# Reading a Greasy Helix with Charged Edges: A Nanobody Against RelE

The target is RelE, an addiction module toxin from Rhizobium. Toxins of this family are best known for cutting messenger RNA on the ribosome.

The site poses a mixed chemical problem. Its helices offer a hydrophobic surface built from Ala83, Ala87, Phe88, Ala90, Leu91 and Leu94. Trp10 and Tyr70 add aromatic faces. Around them sit charged groups: Lys13, Arg77, Asp81 and Glu84. A binder has to cover the greasy part without stranding its own charges there, and still find polar partners at the edges.

The binder is a nanobody, with three loops (CDR1, CDR2 and CDR3) available for contact. Structures and binding outcomes alike are computed here, not measured.

Target sequence: MVGRIYKTGWFTKAARKAHISDSELREAIRQVAEGKADDLGGGVFKKRLKDNRHRSIVLANAGRFWVFAYLFAKKDRANIDDAELLAFKALAALYRKKTASDIETELRAGALVEVDDEDEA

Starting binder sequence: EVQLVESGGGLVQPGGSLRLSCAASGFTFIDYRMAWFRQAPGKEREGVSGIIIVVGITYYADSVKGRFTISSDNAKNTVYLQMNSLRPEDTAVYYCARGRNPFILRLPPEDFEYWGKGTLVTVSS

Here is the predicted structure of the unmutated complex.
Amino acid sequence: MVGRIYKTGWFTKAARKAHISDSELREAIRQVAEGKADDLGGGVFKKRLKDNRHRSIVLANAGRFWVFAYLFAKKDRANIDDAELLAFKALAALYRKKTASDIETELRAGALVEVDDEDEA
Amino acid sequence: EVQLVESGGGLVQPGGSLRLSCAASGFTFIDYRMAWFRQAPGKEREGVSGIIIVVGITYYADSVKGRFTISSDNAKNTVYLQMNSLRPEDTAVYYCARGRNPFILRLPPEDFEYWGKGTLVTVSS
């Protein structure tokens, strides 16, 4: 059961700058569900984008939904470290506790943006 | 426009304390990490402390651990640096900075894209 899919405000800007479409992000979720990603524990996954082969994304399963949190290029770093992984796990745990009202508040504030197929031509 | 405005610097005797503030505006505060840097005369700018705003995780350079505390007031979009047990070697211009990436804990200056103008801290007898 794939729930709603969100991006943080930071990820939204980073993805736009890197020309990563919402369609590509939905495909990444499908591939994670098929086991085609690095499972880092605590609901945190790292996925290499095939259509943007120099980039990796970090995303979290928060039970009822997914959140894209981080994007990095191979030229800037090879991987995330253990302390950063701890921060991503803390983020996943934070979002697991948020109510629907909390999520709506974050959407209105621009702290979260929903991934939507309507952004495709 | 992204703005970072530091305040709270001044002259203090060794062993004294100061609290620096960094008022941030022009961006969604919880999306980013923030840090304090310092630059002493004739030296390179060095990282002092950082905070990942959304989860509240903090980190410190070894030279300031146990003496300095970074914190944030997310309702006021403000980051603080409480500096205790100050030493003459803490004398520097202190800068507030916003990181390019929200979850990287390292403090090299090239990982930070917006900077305040700095506030001078002088620790002298």

Residue numbers simply count along each chain, so the binder's numbers are not those of a standard antibody scheme. The starting binder has no reliable modelled placement on RelE, so what its side chains touch is unknown. It is the first running best.

## 1. p.Pro102Ser

Pro102 sits in the binder's CDR3. Its contacts are undefined in the running best. The mutation replaces a rigid, mostly nonpolar ring with a small hydroxyl side chain.

Logged: p.Pro102Ser. Predicted affinity for the target: worsened. The running best stays unchanged. Ser102 has no dependable placement either, so contacts cannot explain the loss. Lost rigidity and nonpolar surface may contribute.

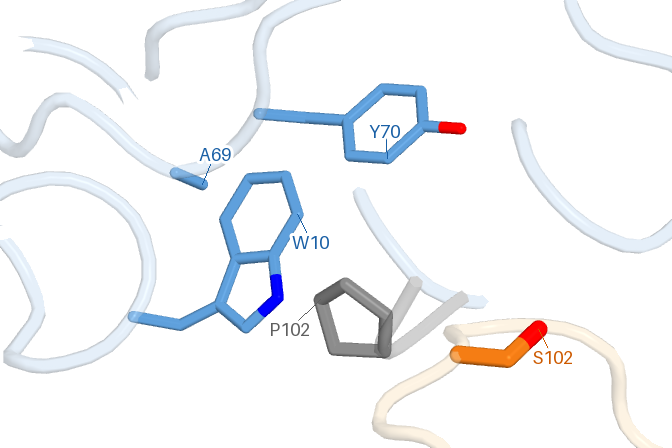
Close-up of p.Pro102Ser near target residues Trp10, Ala69 and Tyr70, with the old side chain gray, the new one orange and the target's residues blue. Only one of the repeated predictions is pictured each time, with dashes for its possible hydrogen bonds; the description keeps to bonds found in a majority of the models.

## 2. p.Pro102Ile

The same CDR3 position now receives a branched, fully hydrophobic side chain. Pro102 still has no defined contacts to compare against.

p.Pro102Ile is predicted to be unfavorable for binding, and the running best stands. Ile102 has no trustworthy position on the target. Isoleucine keeps the hydrophobic character but not the proline ring, so greasiness alone is probably not enough here.

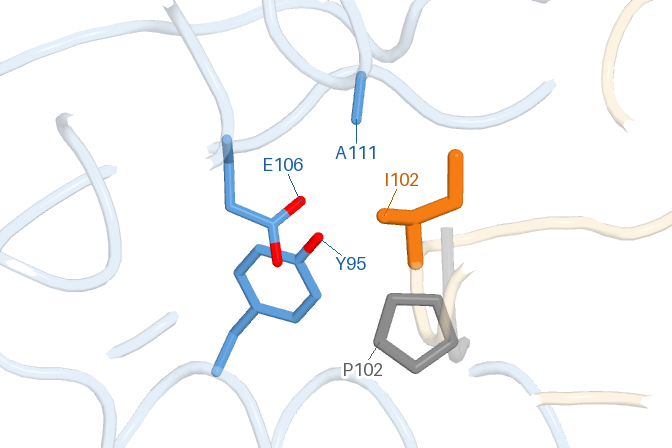
Close-up of p.Pro102Ile, with the old binder laid onto the new pose and target residues Tyr95, Glu106 and Ala111 drawn.

## 3. p.Arg100Lys, p.Pro102Ser, p.Phe103Tyr and p.Leu105Tyr

This mutant rewrites four CDR3 positions. Lysine keeps the positive charge at 100, serine returns at 102, and tyrosine replaces both Phe103 and Leu105. None of the old residues has a settled contact.

Predicted binding verdict with all four mutations in the binder: worsened. The running best is kept. The new side chains are no better placed than the old. p.Pro102Ser is also predicted to hurt alone, but the other three cannot be judged separately.

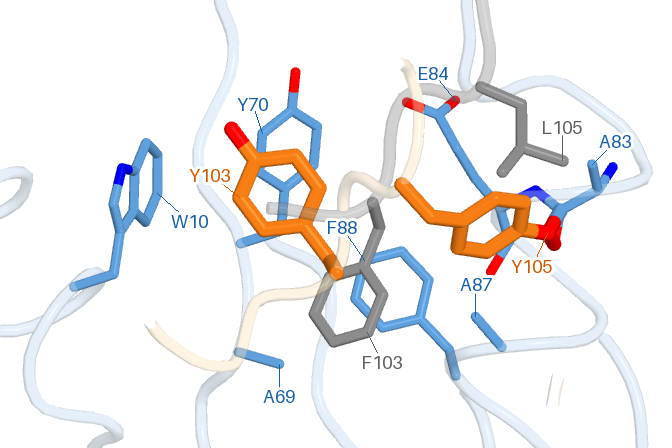
Close-up of p.Phe103Tyr and p.Leu105Tyr, with target residues Trp10, Ala69, Tyr70, Ala83, Glu84, Ala87 and Phe88 drawn.

## 4. p.Tyr32Thr

Attention moves to CDR1. Tyr32 is a large aromatic residue whose partners on RelE are not resolved; threonine is much smaller and has no ring.

Logged: p.Tyr32Thr. Predicted affinity for the target: worsened. The running best carries on unaltered. With Thr32 also unplaced, the likeliest reason is general: less aromatic surface to offer a site that has plenty of its own.

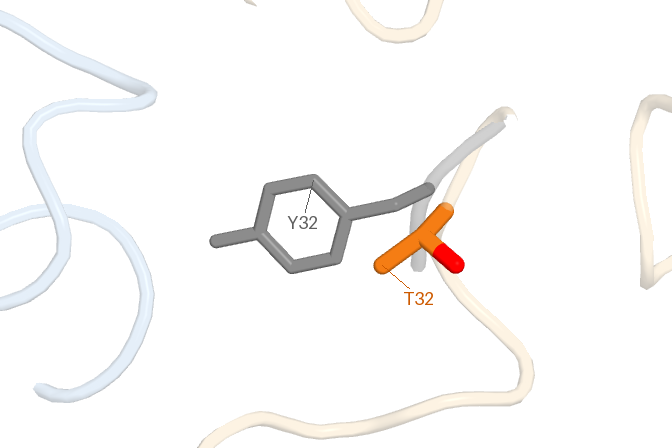
Close-up of p.Tyr32Thr, with the old binder laid onto the new pose and no target residue close enough to be drawn.

## 5. p.Arg100Leu

Arg100, in CDR3, carries a positive charge, and its role at the interface is undefined. Leucine removes the charge and substitutes a compact hydrophobic group.

p.Arg100Leu is predicted to be unfavorable for binding, so the mutation is not adopted. No reliable contact emerges for Leu100. The loss of charge may matter, but no specific partner on the target can be named.

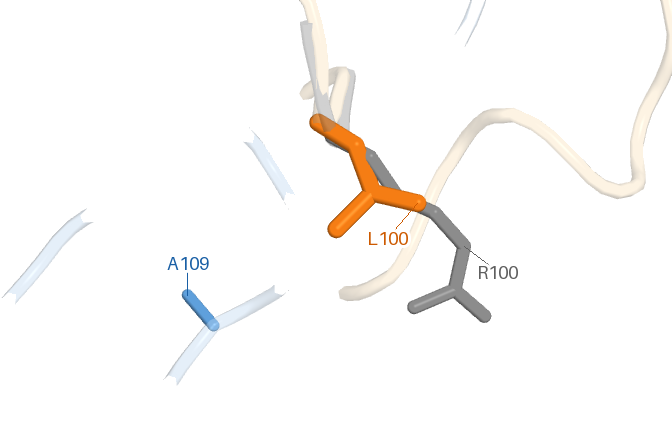
Close-up of p.Arg100Leu, with the old binder laid onto the new pose and target residue Ala109 drawn.

## 6. p.Phe103Ile

Phe103 is an aromatic residue in CDR3, with no settled contacts at this stage. Isoleucine is hydrophobic too, but branched and without a ring.

Predicted binding verdict, p.Phe103Ile in the binder: worsened. Phe103 remains in the running best. The contacts of Ile103 are unresolved, though the result is consistent with a need for an aromatic ring rather than just any nonpolar group.

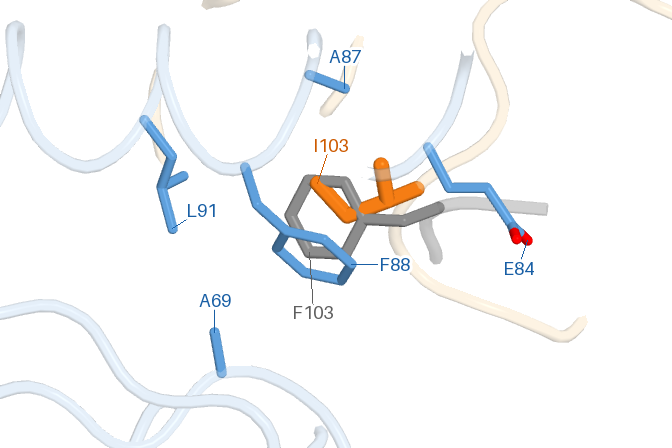
Close-up of p.Phe103Ile, with target residues Ala69, Glu84, Ala87, Phe88 and Leu91 drawn.

## 7. p.Thr28Ser, p.Ile30Thr, p.Tyr32Trp and p.Phe103Trp

Three mutations fall in CDR1 and one in CDR3. Positions 32 and 103 swap one aromatic for a larger one, while 28 and 30 receive small hydroxyl residues. The running best offers no defined contacts for any of them.

Logged: all four together. Predicted affinity for the target: worsened. The running best holds. The mutant has no dependable pose, and nothing separates the four effects. Extra aromatic bulk, at least in this company, does not bring a predicted gain.

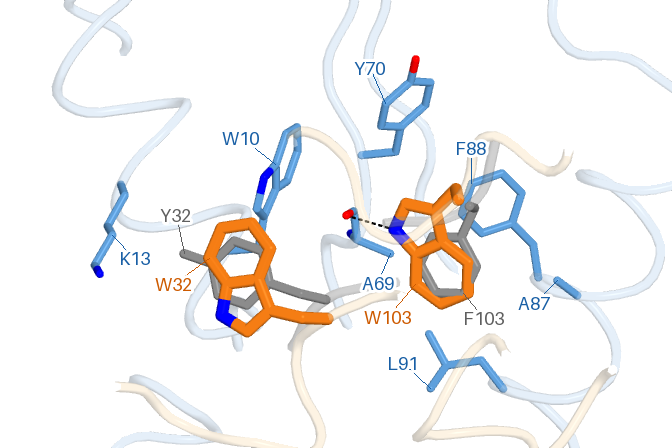
Close-up of p.Phe103Trp and p.Tyr32Trp, with target residues Trp10, Lys13, Ala69, Tyr70, Ala87, Phe88 and Leu91 drawn.

## 8. p.Phe103Leu

Leucine now takes the place of Phe103 in CDR3. It is flexible and hydrophobic, but again lacks a ring. What Phe103 touches is still unknown.

p.Phe103Leu is predicted to be unfavorable for binding, and the running best does not change. Leu103 cannot be placed with confidence. As with isoleucine, the missing aromatic surface is a reasonable suspect.

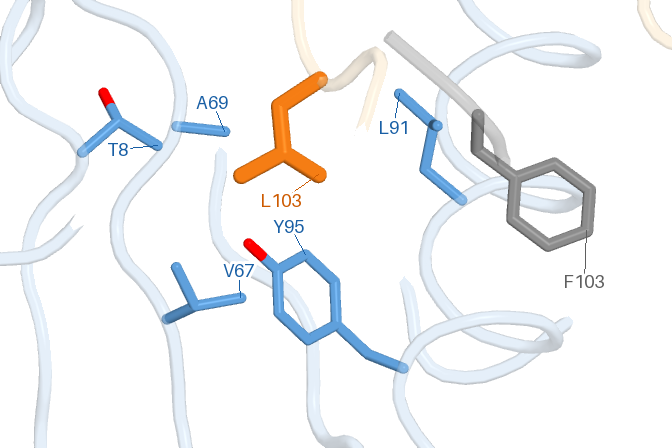
Close-up of p.Phe103Leu, with the old binder laid onto the new pose and target residues Thr8, Val67, Ala69, Leu91 and Tyr95 drawn.

## 9. p.Asp31Tyr

Asp31 is a small acidic residue in CDR1, with its interface role so far unresolved. Tyrosine removes the negative charge and adds a bulky ring.

Predicted binding verdict, p.Asp31Tyr in the binder: worsened. Asp31 stays. Tyr31 gains no trustworthy contact, so the cause is open; the lost charge and the added size are both candidates.

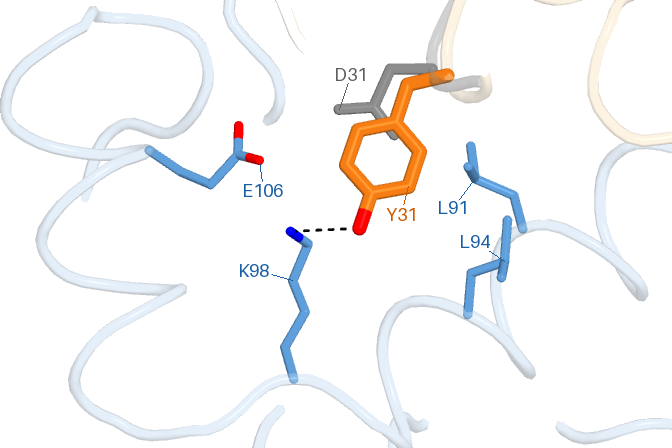
Close-up of p.Asp31Tyr, with the old binder laid onto the new pose and target residues Leu91, Leu94, Lys98 and Glu106 drawn.

## 10. p.Pro102Thr

Back in CDR3, threonine combines a hydroxyl with a small branched side chain at position 102. Pro102 itself has no contacts on which to base a guess.

Logged: p.Pro102Thr. Predicted affinity for the target: worsened. The running best keeps its proline. Thr102 is unplaced as well. Polar or nonpolar, the replacements tried here all lack proline's ring, which may be what counts.

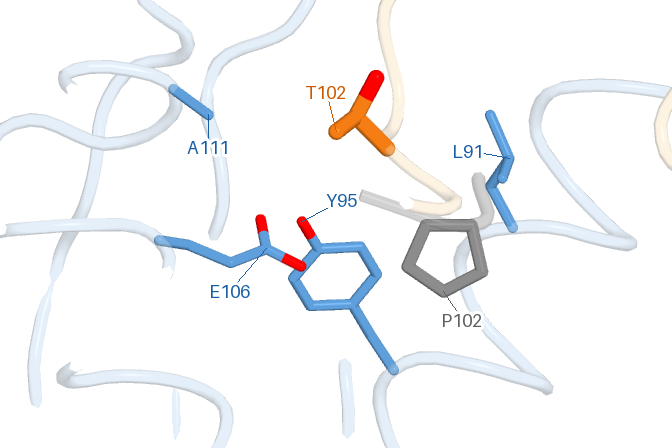
Close-up of p.Pro102Thr, with the old binder laid onto the new pose and target residues Leu91, Tyr95, Glu106 and Ala111 drawn.

## 11. p.Asp31Gln, p.Tyr32Arg, p.Ile52Val and p.Leu105Phe

This mutant spans all three loops. In CDR1, Asp31 loses its charge and Tyr32 becomes a positively charged arginine. In CDR2, Ile52 is trimmed slightly. In CDR3, Leu105 becomes aromatic. Their prior contacts are undefined.

The combination is predicted to be unfavorable for binding, and the running best survives. Without a reliable pose, the loss cannot be assigned to any one mutation. The two CDR1 changes shift the loop's charge markedly, which may not suit the site.

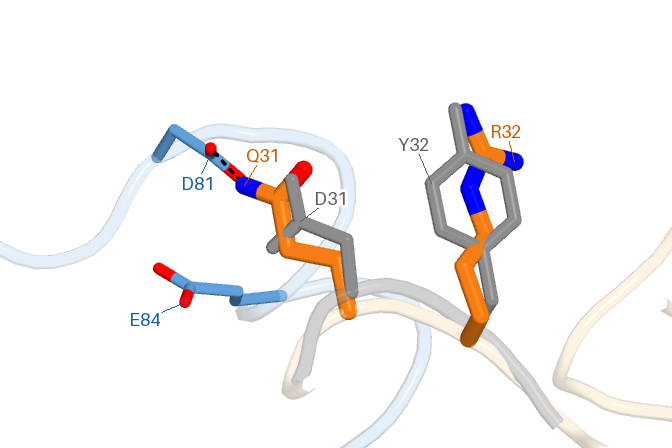
Close-up of p.Asp31Gln and p.Tyr32Arg, with the old binder laid onto the new pose and target residues Asp81 and Glu84 drawn.

## 12. p.Ile104Trp

Ile104 is a medium-sized hydrophobic residue in CDR3, its contacts unresolved. Tryptophan is far larger and aromatic.

Predicted binding verdict, p.Ile104Trp in the binder: steady. It is not carried forward, so Ile104 remains. No dependable contact appears for Trp104. Such a large change with so little predicted effect suggests that position 104 tolerates variation.

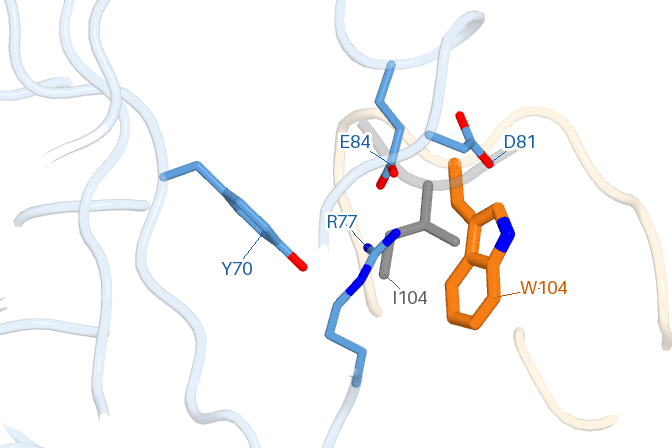
Close-up of p.Ile104Trp, with target residues Tyr70, Arg77, Asp81 and Glu84 drawn.

## 13. p.Val54Ile

Val54 lies in CDR2, and its partners are not defined. Isoleucine is the same kind of side chain, one carbon larger.

Logged: p.Val54Ile. Predicted affinity for the target: improved. This mutant becomes the running best. Ile54 is now modelled against Leu91 and Tyr95 of the target. Slightly more hydrophobic surface may help in this context, though the old residue's missing placement prevents a direct comparison.

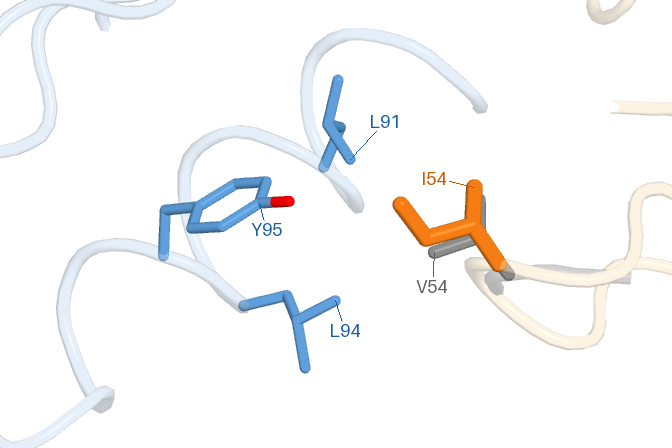
Close-up of p.Val54Ile, with target residues Leu91, Leu94 and Tyr95 drawn.

## 14. p.Arg33Ile, p.Ile54Val, p.Phe103Tyr and p.Ile104Ser

The running best now has contacts to read. Arg33, in CDR1, has no lasting contact with the target. Ile54 lies against Leu91 and Tyr95, Phe103 covers Ala87 and Phe88, and Ile104 only grazes Tyr70, Arg77 and Glu84. This mutant changes all four, returning position 54 to valine.

The combination is predicted to be favorable for binding and becomes the running best. Tyr103 now spans Ala69, Tyr70, Ala87, Phe88 and Leu91, while Ser104 sits against Glu84. Val54 keeps Leu91 but not Tyr95, and Ile33 remains without a steady partner. Elsewhere, the binder's Asn101 gains a hydrogen bond to Glu84 and its Arg106 a salt bridge with Asp81, while Leu105 loses Ala83. The broader aromatic and polar contacts may help, but no single mutation can claim the gain.

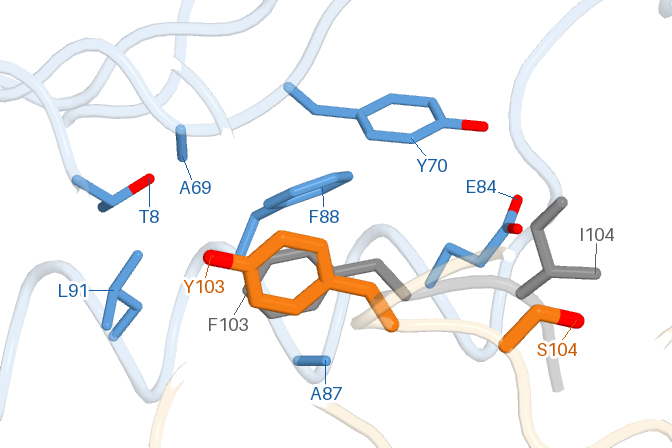
Close-up of p.Phe103Tyr and p.Ile104Ser, with target residues Thr8, Ala69, Tyr70, Glu84, Ala87, Phe88 and Leu91 drawn.

## 15. p.Val54Ile

The CDR2 mutation is tried again in the new background, where Val54 rests against Leu91.

Predicted binding verdict, p.Val54Ile in the binder: steady. The running best keeps Val54. Ile54 holds Leu91 and recovers Tyr95, yet the extra contact brings no clear predicted benefit. Valine probably already supplies enough hydrophobic surface here.

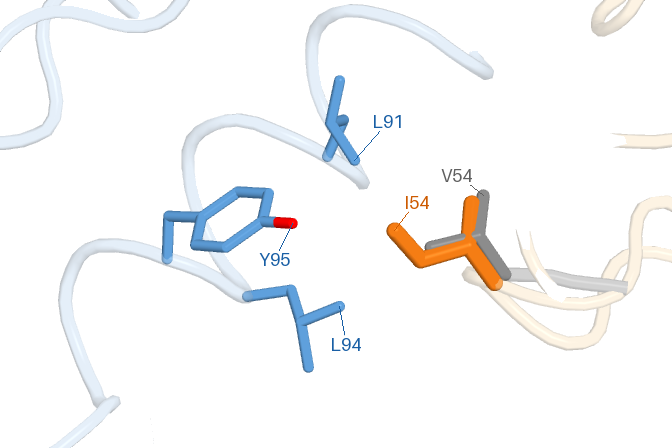
Close-up of p.Val54Ile in the later background, with target residues Leu91, Leu94 and Tyr95 drawn.

## 16. p.Ile33Asn

Ile33 is a hydrophobic CDR1 residue with no steady contact on RelE. Asparagine is similar in size but polar.

Logged: p.Ile33Asn. Predicted affinity for the target: improved, by a large margin. It becomes the running best. Asn33 touches the target no more steadily than Ile33 did. Some contacts even disappear: Pro102 with Tyr70, Ser104 with Glu84, and Arg106 with Asp81. The contacts therefore do not explain the gain.

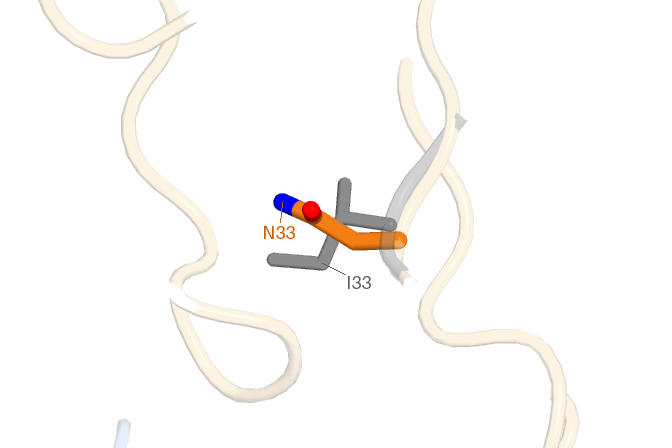
Close-up of p.Ile33Asn, with no target residue close enough to be drawn.

## 17. p.Asp31Gly, p.Pro102Gly, p.Tyr103Arg and p.Ser104Arg

In the running best, Asp31 rests against Gly9 and Trp10 and hydrogen-bonds to the backbone of Trp10. Pro102 also meets Trp10. Tyr103 covers Ala69, Tyr70, Ala87, Phe88 and Leu91, while Ser104 makes only a faint contact with Glu84. The mutant strips the first two to glycine and puts arginine at the other two.

Together, these mutations are predicted to be strongly unfavorable for binding, and the running best stays in place. None of the four new residues has a reliable placement. Losing the Asp31 and Tyr103 side chains, and placing a charge where a ring met a greasy surface, plausibly contributes; the individual shares are unknown.

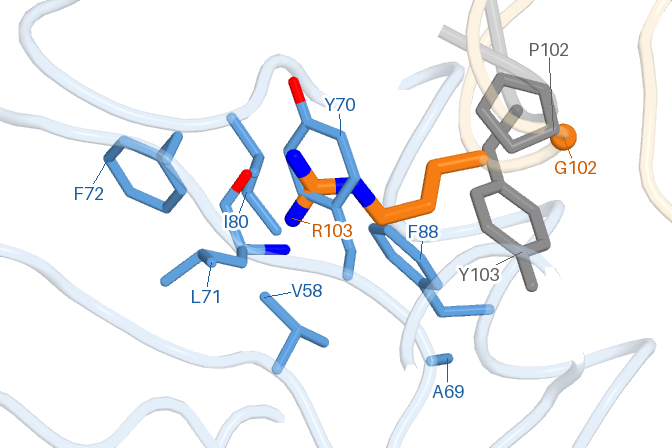
Close-up of p.Tyr103Arg and p.Pro102Gly, with the variant laid onto the earlier design's pose and target residues Val58, Ala69, Tyr70, Leu71, Phe72, Ile80 and Phe88 drawn.

## The final binder

The overall best is the p.Ile33Asn mutant. Relative to the start it carries p.Arg33Asn, p.Phe103Tyr and p.Ile104Ser, with Val54 back in place. Its predicted interface is confident, and its predicted binding is far better than the starting binder's.

Final binder sequence: EVQLVESGGGLVQPGGSLRLSCAASGFTFIDYNMAWFRQAPGKEREGVSGIIIVVGITYYADSVKGRFTISSDNAKNTVYLQMNSLRPEDTAVYYCARGRNPYSLRLPPEDFEYWGKGTLVTVSS

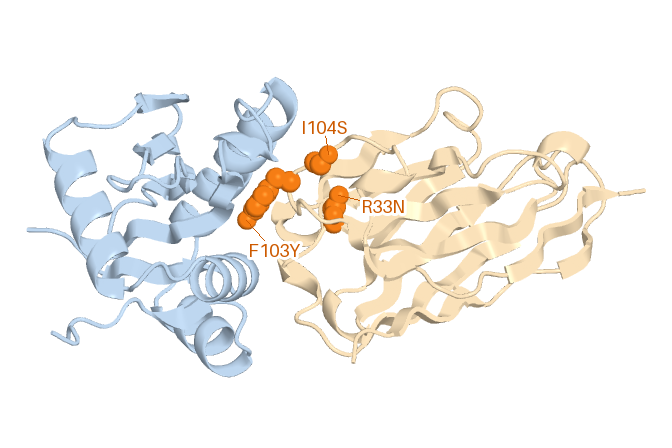
The whole final complex, with the target pale blue, the binder pale orange and the side chains that differ from the start shown as orange spheres.

## What this target wants from a binder

The predictions favor an aromatic side chain at position 103, over the hydrophobic patch formed by Ala69, Tyr70, Ala87, Phe88 and Leu91. Isoleucine and leucine both fare worse than phenylalanine there. Tyrosine is in the final binder, but its advantage over phenylalanine is never isolated. Arginine appears only in a heavily losing combination.

Around the target's Trp10, they favor keeping Asp31, Tyr32 and Pro102. Asp31 offers a small acidic group that can hydrogen-bond, Tyr32 an aromatic ring and Pro102 a compact nonpolar one. Every replacement tried at these positions loses, alone or in company.

CDR2 needs modest hydrophobic side chains: Val54 and Val55 meet Leu91, and Ile57 meets Ala87. At 54, valine and isoleucine look interchangeable in the later background. In CDR3, Leu105 covers Ala83, and Asn101 pairs with Glu84 while resting against Tyr70. Keeping both is sensible, although Asn101 is never varied and Leu105 changes only within losing combinations.

Position 33 favors polar asparagine over isoleucine, for reasons the contacts leave open. Position 104 seems forgiving. Arg100 is best left alone: leucine is predicted to hurt, even though the final interface shows no contact for the arginine.

The main things to avoid are ringless substitutes at 103, loss of the Asp31 or Pro102 side chain, and positive charge facing the greasy helix.